# Designing a minibinder for adenylosuccinate synthetase

How does a small helical protein grip a surface where oily side chains lie among polar groups and exposed loop backbone? Covering the oily parts releases water, but any polar group buried along the way needs a new hydrogen-bond partner. That is the problem at this site on adenylosuccinate synthetase from Bacillota.

Target sequence: MVMKLTNCVDAAVMQVNTVQRPDGLDACWFDTVATRYGCMIQGATEAVLTNLDVLGYLDDIPVCVGYELADGITIDQFPVTAELQTAKPVLRTLKGWKCDLSHIRSFEELPEAAQQYVQYIESSIGVPIKTVSVGPRRDQVMTR

Starting binder, 94 residues: SSLFEEAEELVDDPDAREFIRLAEKFLEAYNEGDKEKAKEVQRKLAKVKKRLSLKGFFIAMNLIPFIIQNGLVGSKSEIVEQMKEMLAQLMREQ

In silico complex, binder last:
Amino acid sequence: MVMKLTNCVDAAVMQVNTVQRPDGLDACWFDTVATRYGCMIQGATEAVLTNLDVLGYLDDIPVCVGYELADGITIDQFPVTAELQTAKPVLRTLKGWKCDLSHIRSFEELPEAAQQYVQYIESSIGVPIKTVSVGPRRDQVMTR
Amino acid sequence: SSLFEEAEELVDDPDAREFIRLAEKFLEAYNEGDKEKAKEVQRKLAKVKKRLSLKGFFIAMNLIPFIIQNGLVGSKSEIVEQMKEMLAQLMREQ
Repeated sequence: MVMKLTNCVDAAVMQVNTVQRPDGLDACWFDTVATRYGCMIQGATEAVLTNLDVLGYLDDIPVCVGYELADGITIDQFPVTAELQTAKPVLRTLKGWKCDLSHIRSFEELPEAAQQYVQYIESSIGVPIKTVSVGPRRDQVMTR
Repeated sequence: SSLFEEAEELVDDPDAREFIRLAEKFLEAYNEGDKEKAKEVQRKLAKVKKRLSLKGFFIAMNLIPFIIQNGLVGSKSEIVEQMKEMLAQLMREQ
């Protein structure tokens, strides 16, 4: 999981990251539950989804949709802070796109699987994803 | 101590500290299904947000999502050190 800071003061814009894989040992995936809470607490009105291109190597993309507590109970709420260190993510798998997105500049040109990924995240976090990035350069973004 | 309490201890701005404390209370009320408490805490969050200085706003709006999105990764001490680094970066950008 990679979090990017936001410094927008006039609009409640939250940057949410597509999770970057660490060196292949541990994967941190996009956490829809944590992000939904962040949006509610900040009063976010829209979101920017970054690093979509990083997921292009995957056949299937896991997304965190809940947590399993130490007693085996599954919840779809962000755990209380005392339980944070022992909760395990519950993952749902979405179809990957297995291609380079870095040259794409409009949302409609994204592979269908990438569009569905963005739409799934959008529905899960409760705010519109108005901007999507497909690379580190400033021109590697698209607006919806 | 919780990551929210640790974040509060790193912040000097009293309104930003209150915002962080209220964020934890919101999480607790929301998780318990106490809709009336959650609404009450949201009203307090909105009032505190209006009082935040630009500095306090950047602090509150960046620490809370950081805790929420990173609390399952790494040890508590590693996360606290990362919060200190983020605060140092935010201060340089002012």

Every structure and change in binding described here is computed, not measured. At the start, binder helix 2 lies against target Tyr37, Met40, Ile41 and Phe78, while helix 4 shares much of that patch and reaches target Tyr67. Each trial makes substitutions in the baseline, the best design so far.

1. Which way does predicted affinity move with Lys49→Tyr/Gly71→Tyr? Downward, so the baseline stays. Binder Lys49 hydrogen-bonds to the backbone of target Gln42, and the backbone of binder Gly71 to target Gln85. Two bulky rings may disrupt these bonds, but the variant cannot be placed reliably on the target.

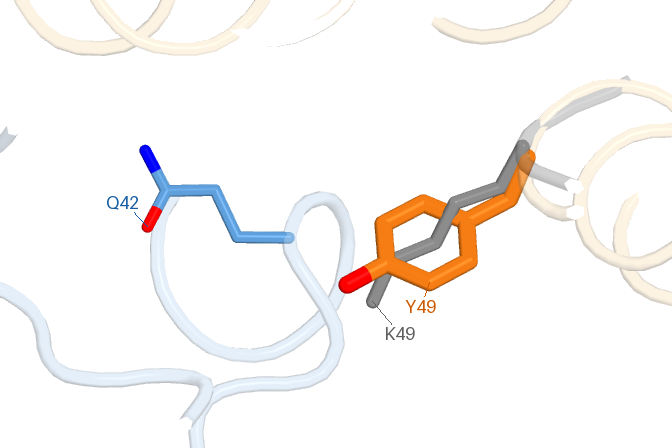
Lys49→Tyr is overlaid on the earlier pose near target Gln42, with the old side chain gray, the new one orange and the target's residues blue. These views use one predicted model apiece and draw its polar contacts as dashes; the text counts only contacts that most of the models share.

2. Would Ala23→Lys/Ile68→Lys be worth keeping? No, predicted binding declines. Binder Ala23 rests against target Ile41, and binder Ile68 against target Ala34, Tyr37 and Phe78. No dependable arrangement emerges for the variant, plausibly because burying charges on this nonpolar patch is costly.

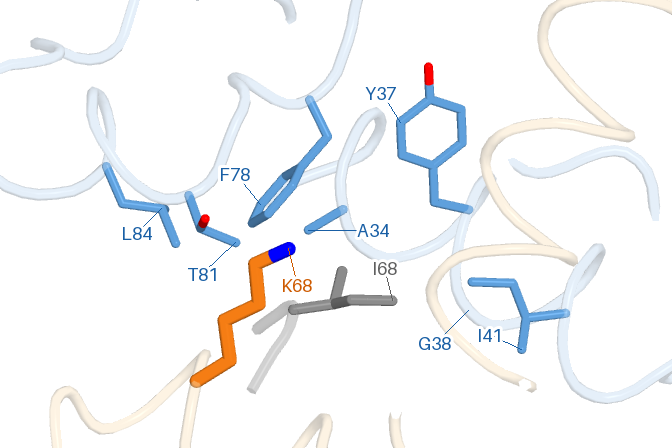
Ile68→Lys is overlaid on the earlier pose among target Ala34, Tyr37, Ile41 and Phe78.

3. Would dropping Leu72→Pro/Val73→Phe mean missing a better binder? Yes, predicted binding improves greatly, and this becomes the baseline. Binder Val73 has no stable contact, whereas Phe73 reaches target Ala27, Tyr67, Ala87, Lys88 and Pro89. Binder Pro72 keeps leucine's contact with target Tyr67 and trades target Leu84 for Phe78 and Pro79. The binder shifts, bringing its Phe19 and Leu45 onto target Ile41. A rigid proline may help seat the ring on this broader surface, though neither substitution is tested alone.

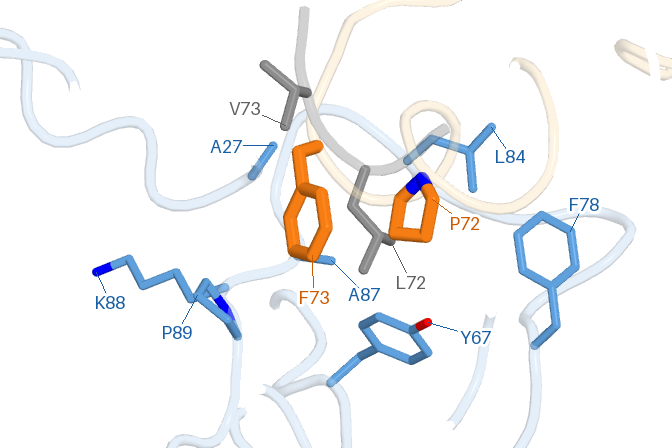
Leu72→Pro/Val73→Phe appears near target Tyr67, Phe78, Ala87 and Pro89, with the old binder overlaid on the new pose.

4. Is Asn31→Gln/Pro65→Asp predicted to improve on the baseline? No, it is a large step backward. Binder Asn31 hydrogen-bonds with target Tyr37, Gln77 and the backbone of Phe78, while binder Pro65 touches target Leu5. The variant's placement is uncertain, but a longer amide may overshoot those partners, and aspartate is a poor match for leucine.

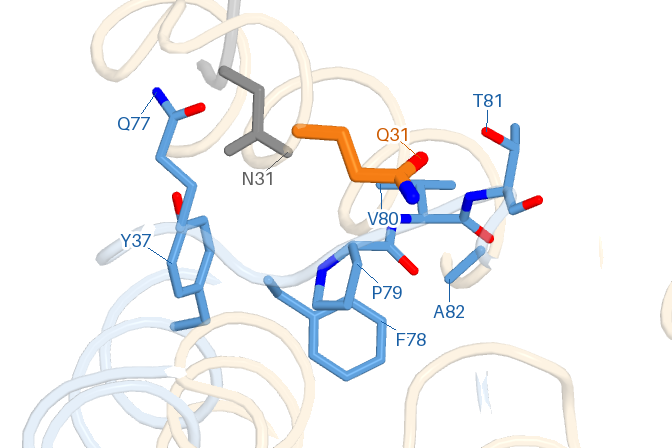
Asn31→Gln is overlaid on the earlier pose beside target Tyr37, Gln77 and Phe78.

5. Where does Tyr30→Leu/Lys49→Arg send the computed affinity? Sharply downward. Binder Tyr30 lies against target Tyr37 and Met40, which leucine only grazes. Binder Arg49 preserves the bond to the backbone of target Gln42, but the binder moves and its Asn31 loses bonds to target Tyr37 and Gln77. The missing ring may have been bracing this region.

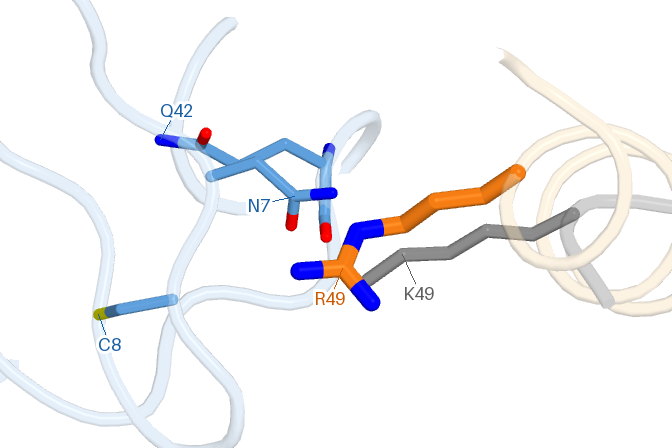
Lys49→Arg is shown with target Asn7, Cys8 and Gln42.

6. If Glu28→Asp/Gln42→His were adopted, would it earn its place? No, modelled binding weakens. Either acid at binder position 28 only brushes target Val80, and binder His42 keeps glutamine's bond to the backbone of target Met40. Binder Leu45 loses touch with target Ile41 while binder Gln69 gains target Ala34, so the contacts offer no clear explanation.

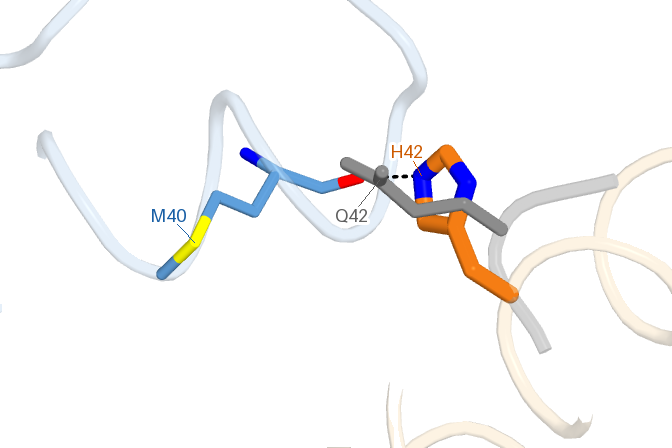
The binder's Gln42→His is shown with target Met40.

7. Would passing over Asn31→Phe/Gly71→Leu forfeit a better binder? No, predicted binding falls. Binder Phe31 meets target Pro79 and Val80, and binder Leu71 meets target Phe78 and Thr81, where glycine has no lasting contact. However, asparagine's hydrogen bonds vanish, the binder shifts, and its Ile68 leaves target Tyr37. The added packing apparently fails to repay those losses.

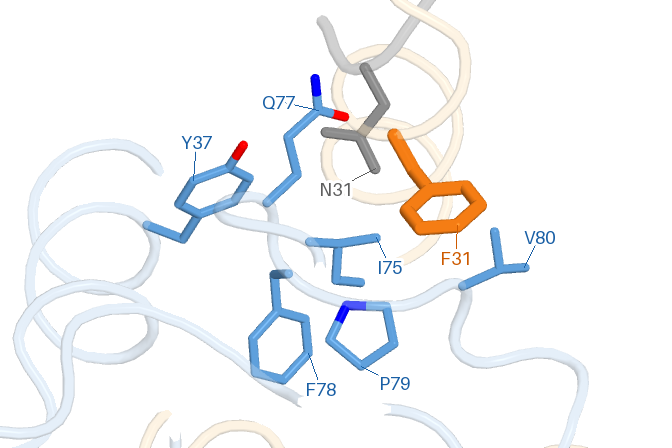
Asn31→Phe is shown with target Tyr37, Gln77, Phe78, Pro79 and Val80.

8. Is Gly71→Leu/Phe73→Tyr expected to beat the baseline? No, it falls far behind. Binder Tyr73 gains target Cys28 and a hydrogen bond to target Asp31, but keeps only Pro89 among phenylalanine's target partners. Binder Leu71 finds target Phe78 and Gln85, while the shifted binder's Ile68 again leaves target Tyr37. The hydroxyl may draw the ring from its seat, or leucine may displace the helix.

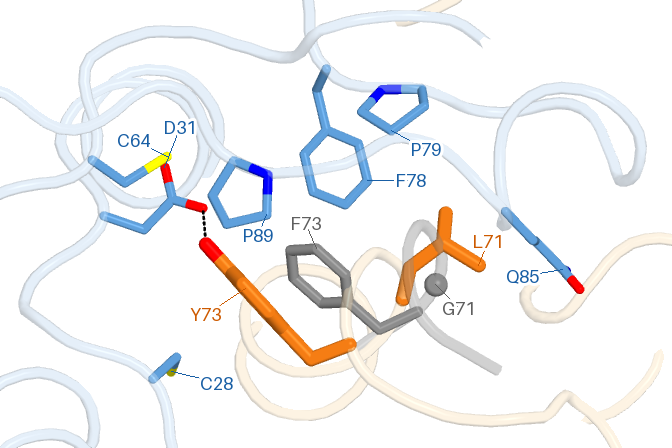
Gly71→Leu/Phe73→Tyr is shown with target Cys28, Asp31, Phe78, Gln85 and Pro89.

9. In which direction does predicted affinity go with Phe26→Leu/Leu27→Val? Upward, and both substitutions join the baseline. Binder Leu26 still covers target Met40 and Ile41, and binder Val27 retains target Tyr37, Phe78 and Val80 while giving up Ile41. Binder Phe4, Glu28 and Tyr30 now engage target Phe78, Val80 and Arg36 respectively. Smaller nonpolar side chains may let their neighbours settle closer.

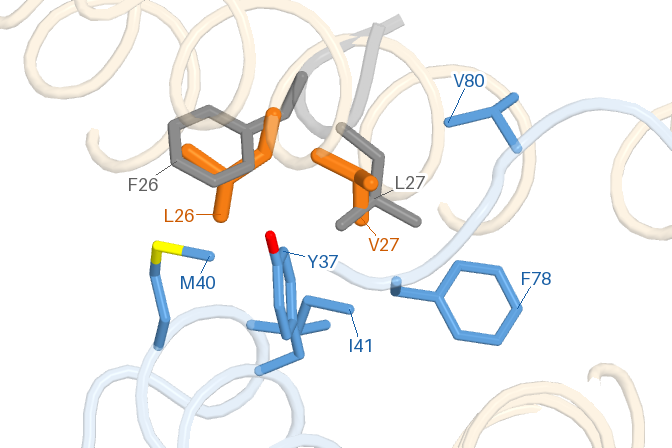
Phe26→Leu/Leu27→Val is shown with target Tyr37, Met40, Ile41, Phe78 and Val80.

10. Is Phe4→Leu/Ser75→Ala worth adopting? No, computed binding drops steeply. Binder Phe4 leans on target Phe78, whereas binder Ser75 only skims target Gln85 and Thr86. Losing the contact between rings seems the likelier cause, but the variant has no trustworthy bound structure to check.

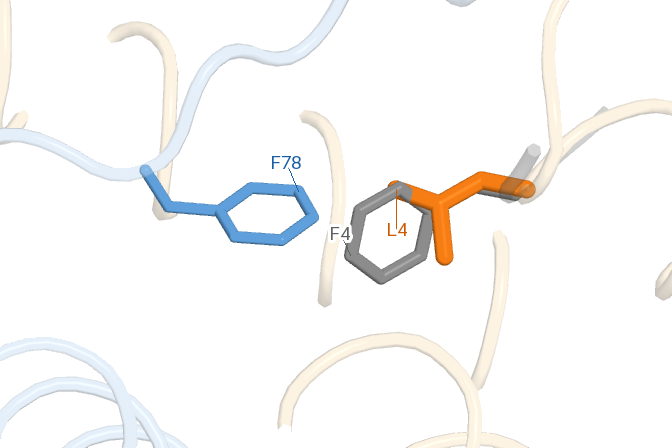
Phe4→Leu is overlaid on the earlier pose beside target Phe78.

11. Would leaving out Ile68→Leu/Gln69→Lys mean overlooking a better binder? Yes, predicted binding improves, and the pair is carried forward. Binder Leu68 keeps target Ala34 and Tyr37 and exchanges Ile41 for Phe78. Binder Lys69 loses glutamine's bond to the backbone of target Met3, and contacts elsewhere with target Leu5 and Asn7 disappear. Leucine's branching may fit better, but these contacts do not readily explain the gain.

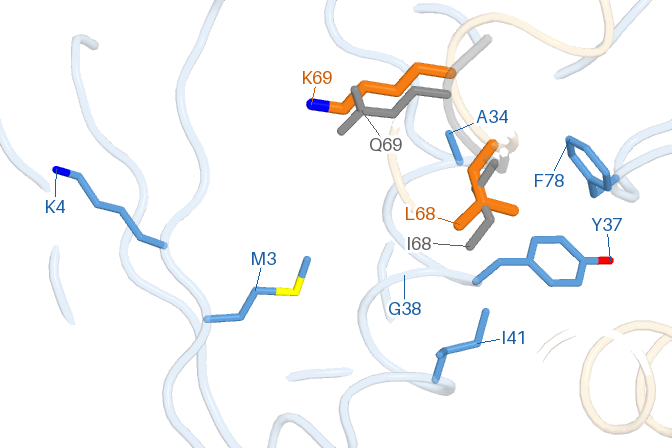
Ile68→Leu/Gln69→Lys is shown with target Met3, Ala34, Tyr37, Ile41 and Phe78.

12. Does Asn31→Glu/Ser75→Tyr count as a predicted improvement? No, it is a major setback, with no reliable placement. Glutamate's charged side chain cannot donate a hydrogen bond to the backbone of target Phe78, as binder Asn31 can. That may be the trouble, although tyrosine also adds bulk where binder Ser75 just reaches target Gln85.

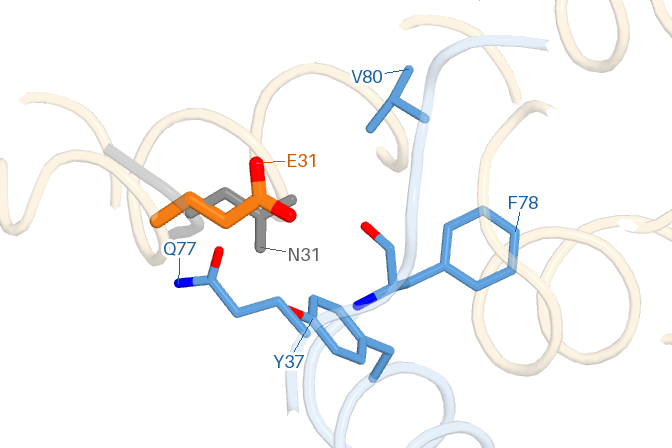
Asn31→Glu is overlaid on the earlier pose near target Tyr37, Gln77, Phe78 and Val80.

13. Which way does modelled affinity move with Phe19→Leu/Gly74→Tyr? Hardly at all, so the baseline stays. Binder Leu19 loses phenylalanine's contact with target Ile41, while binder Lys49 gains a bond to that residue's backbone, perhaps compensating. Binder Tyr74, like glycine, scarcely meets target Thr86.

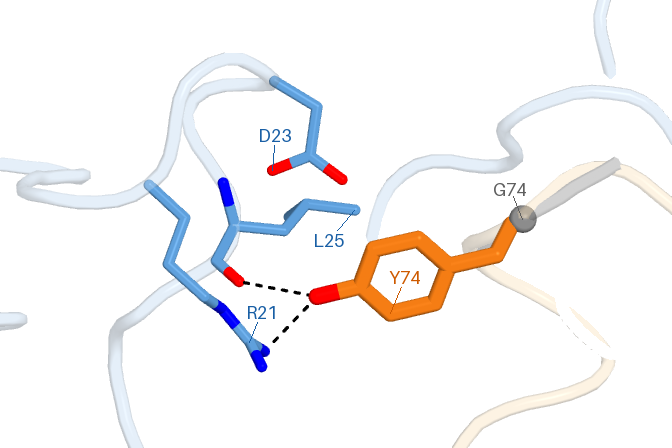
Gly74→Tyr is shown with target Arg21, Asp23 and Leu25.

14. Would Lys49→Tyr/Leu68→Gln deserve keeping? No, predicted binding is much weaker. Binder Lys49 touches target Met1 and bonds to the backbone of target Gln42, while binder Leu68 sits among target Ala34, Tyr37 and Phe78. The variant's position is unresolved, but tyrosine may break the bond, and a polar amide probably suits leucine's niche poorly.

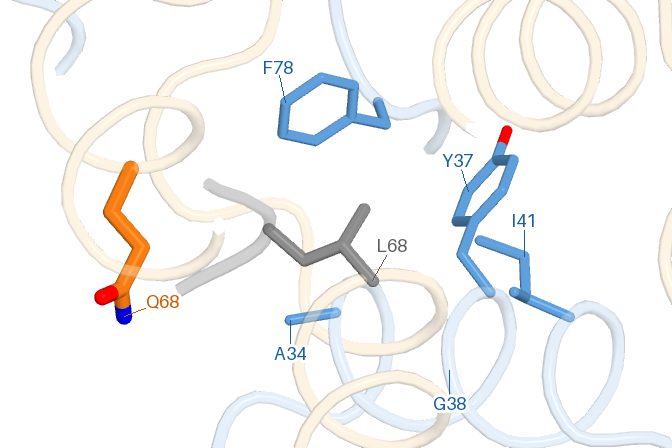
Leu68→Gln is overlaid on the earlier pose among target Ala34, Tyr37, Ile41 and Phe78.

15. Would discarding Glu24→Pro/Leu26→Glu sacrifice a better binder? No, expected binding declines sharply, and no convincing complex emerges. Binder Glu24 touches target Val80, and binder Leu26 covers target Met40 and Ile41. Proline may distort helix 2, while the new glutamate would press a charge against oily side chains.

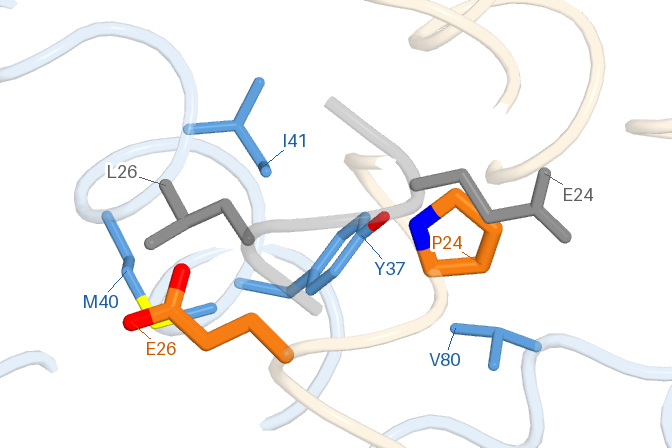
Glu24→Pro/Leu26→Glu is shown with target Tyr37, Met40, Ile41 and Val80.

16. Is Tyr30→Trp/Gln42→Leu predicted to surpass the baseline? No, it is far worse. Tryptophan may be too large for binder Tyr30's place against target Tyr37 and Met40, and leucine cannot reproduce binder Gln42's bond to the backbone of target Met40. Without a dependable structure for the variant, both explanations remain open.

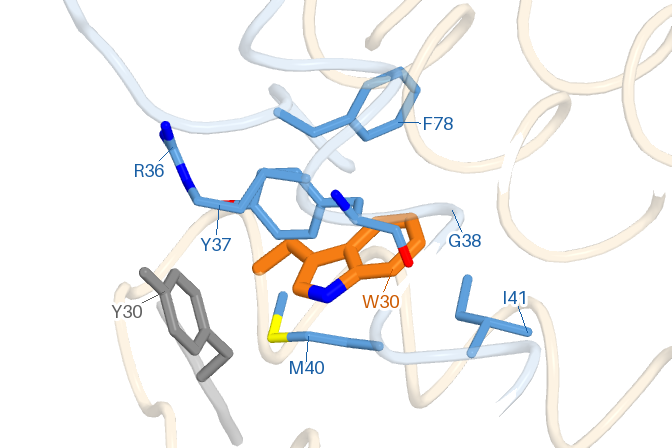
Tyr30→Trp is overlaid on the earlier pose near target Arg36, Tyr37 and Met40.

The best design overall comes from trial 11 and carries Phe26→Leu/Leu27→Val/Ile68→Leu/Gln69→Lys/Leu72→Pro/Val73→Phe. It is predicted to bind far better than the start, and its interface is modelled with confidence.

Final sequence: SSLFEEAEELVDDPDAREFIRLAEKLVEAYNEGDKEKAKEVQRKLAKVKKRLSLKGFFIAMNLIPFILKNGPFGSKSEIVEQMKEMLAQLMREQ

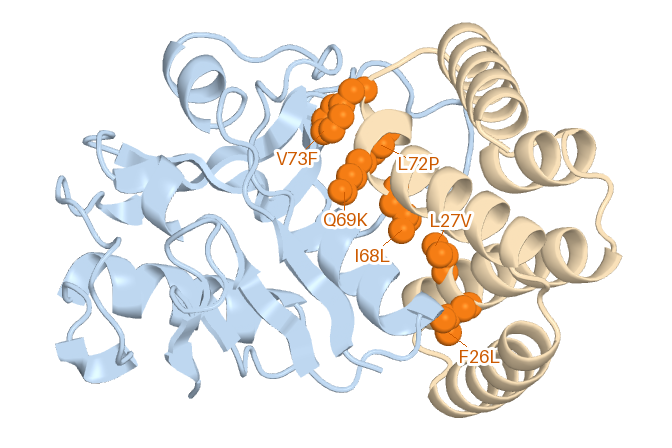
The final complex shows the target in pale blue and the binder in pale orange, with side chains that differ from the start as orange spheres.

What, then, does this target want? Substitutions come in pairs here, so preferences at single positions are inferences. The predictions favor medium or small nonpolar side chains at binder positions 26, 27 and 68, covering target Tyr37, Met40, Ile41 and Phe78, with the rings of binder Phe4 and Tyr30 alongside. They also favor binder Pro72 and Phe73 together, extending the interface over target Tyr67 and the stretch from Ala87 to Pro89. Around this packing, they favor keeping binder Asn31, Gln42 and Lys49 as hydrogen-bond partners for the target's backbone.

The predictions disfavor variants that put charged or polar groups at binder positions 23, 26, 65 or 68, add bulk at Gly71, add a hydroxyl to Phe73, resize Tyr30 or replace Asn31. Before welcoming a new contact, check which existing ones it costs.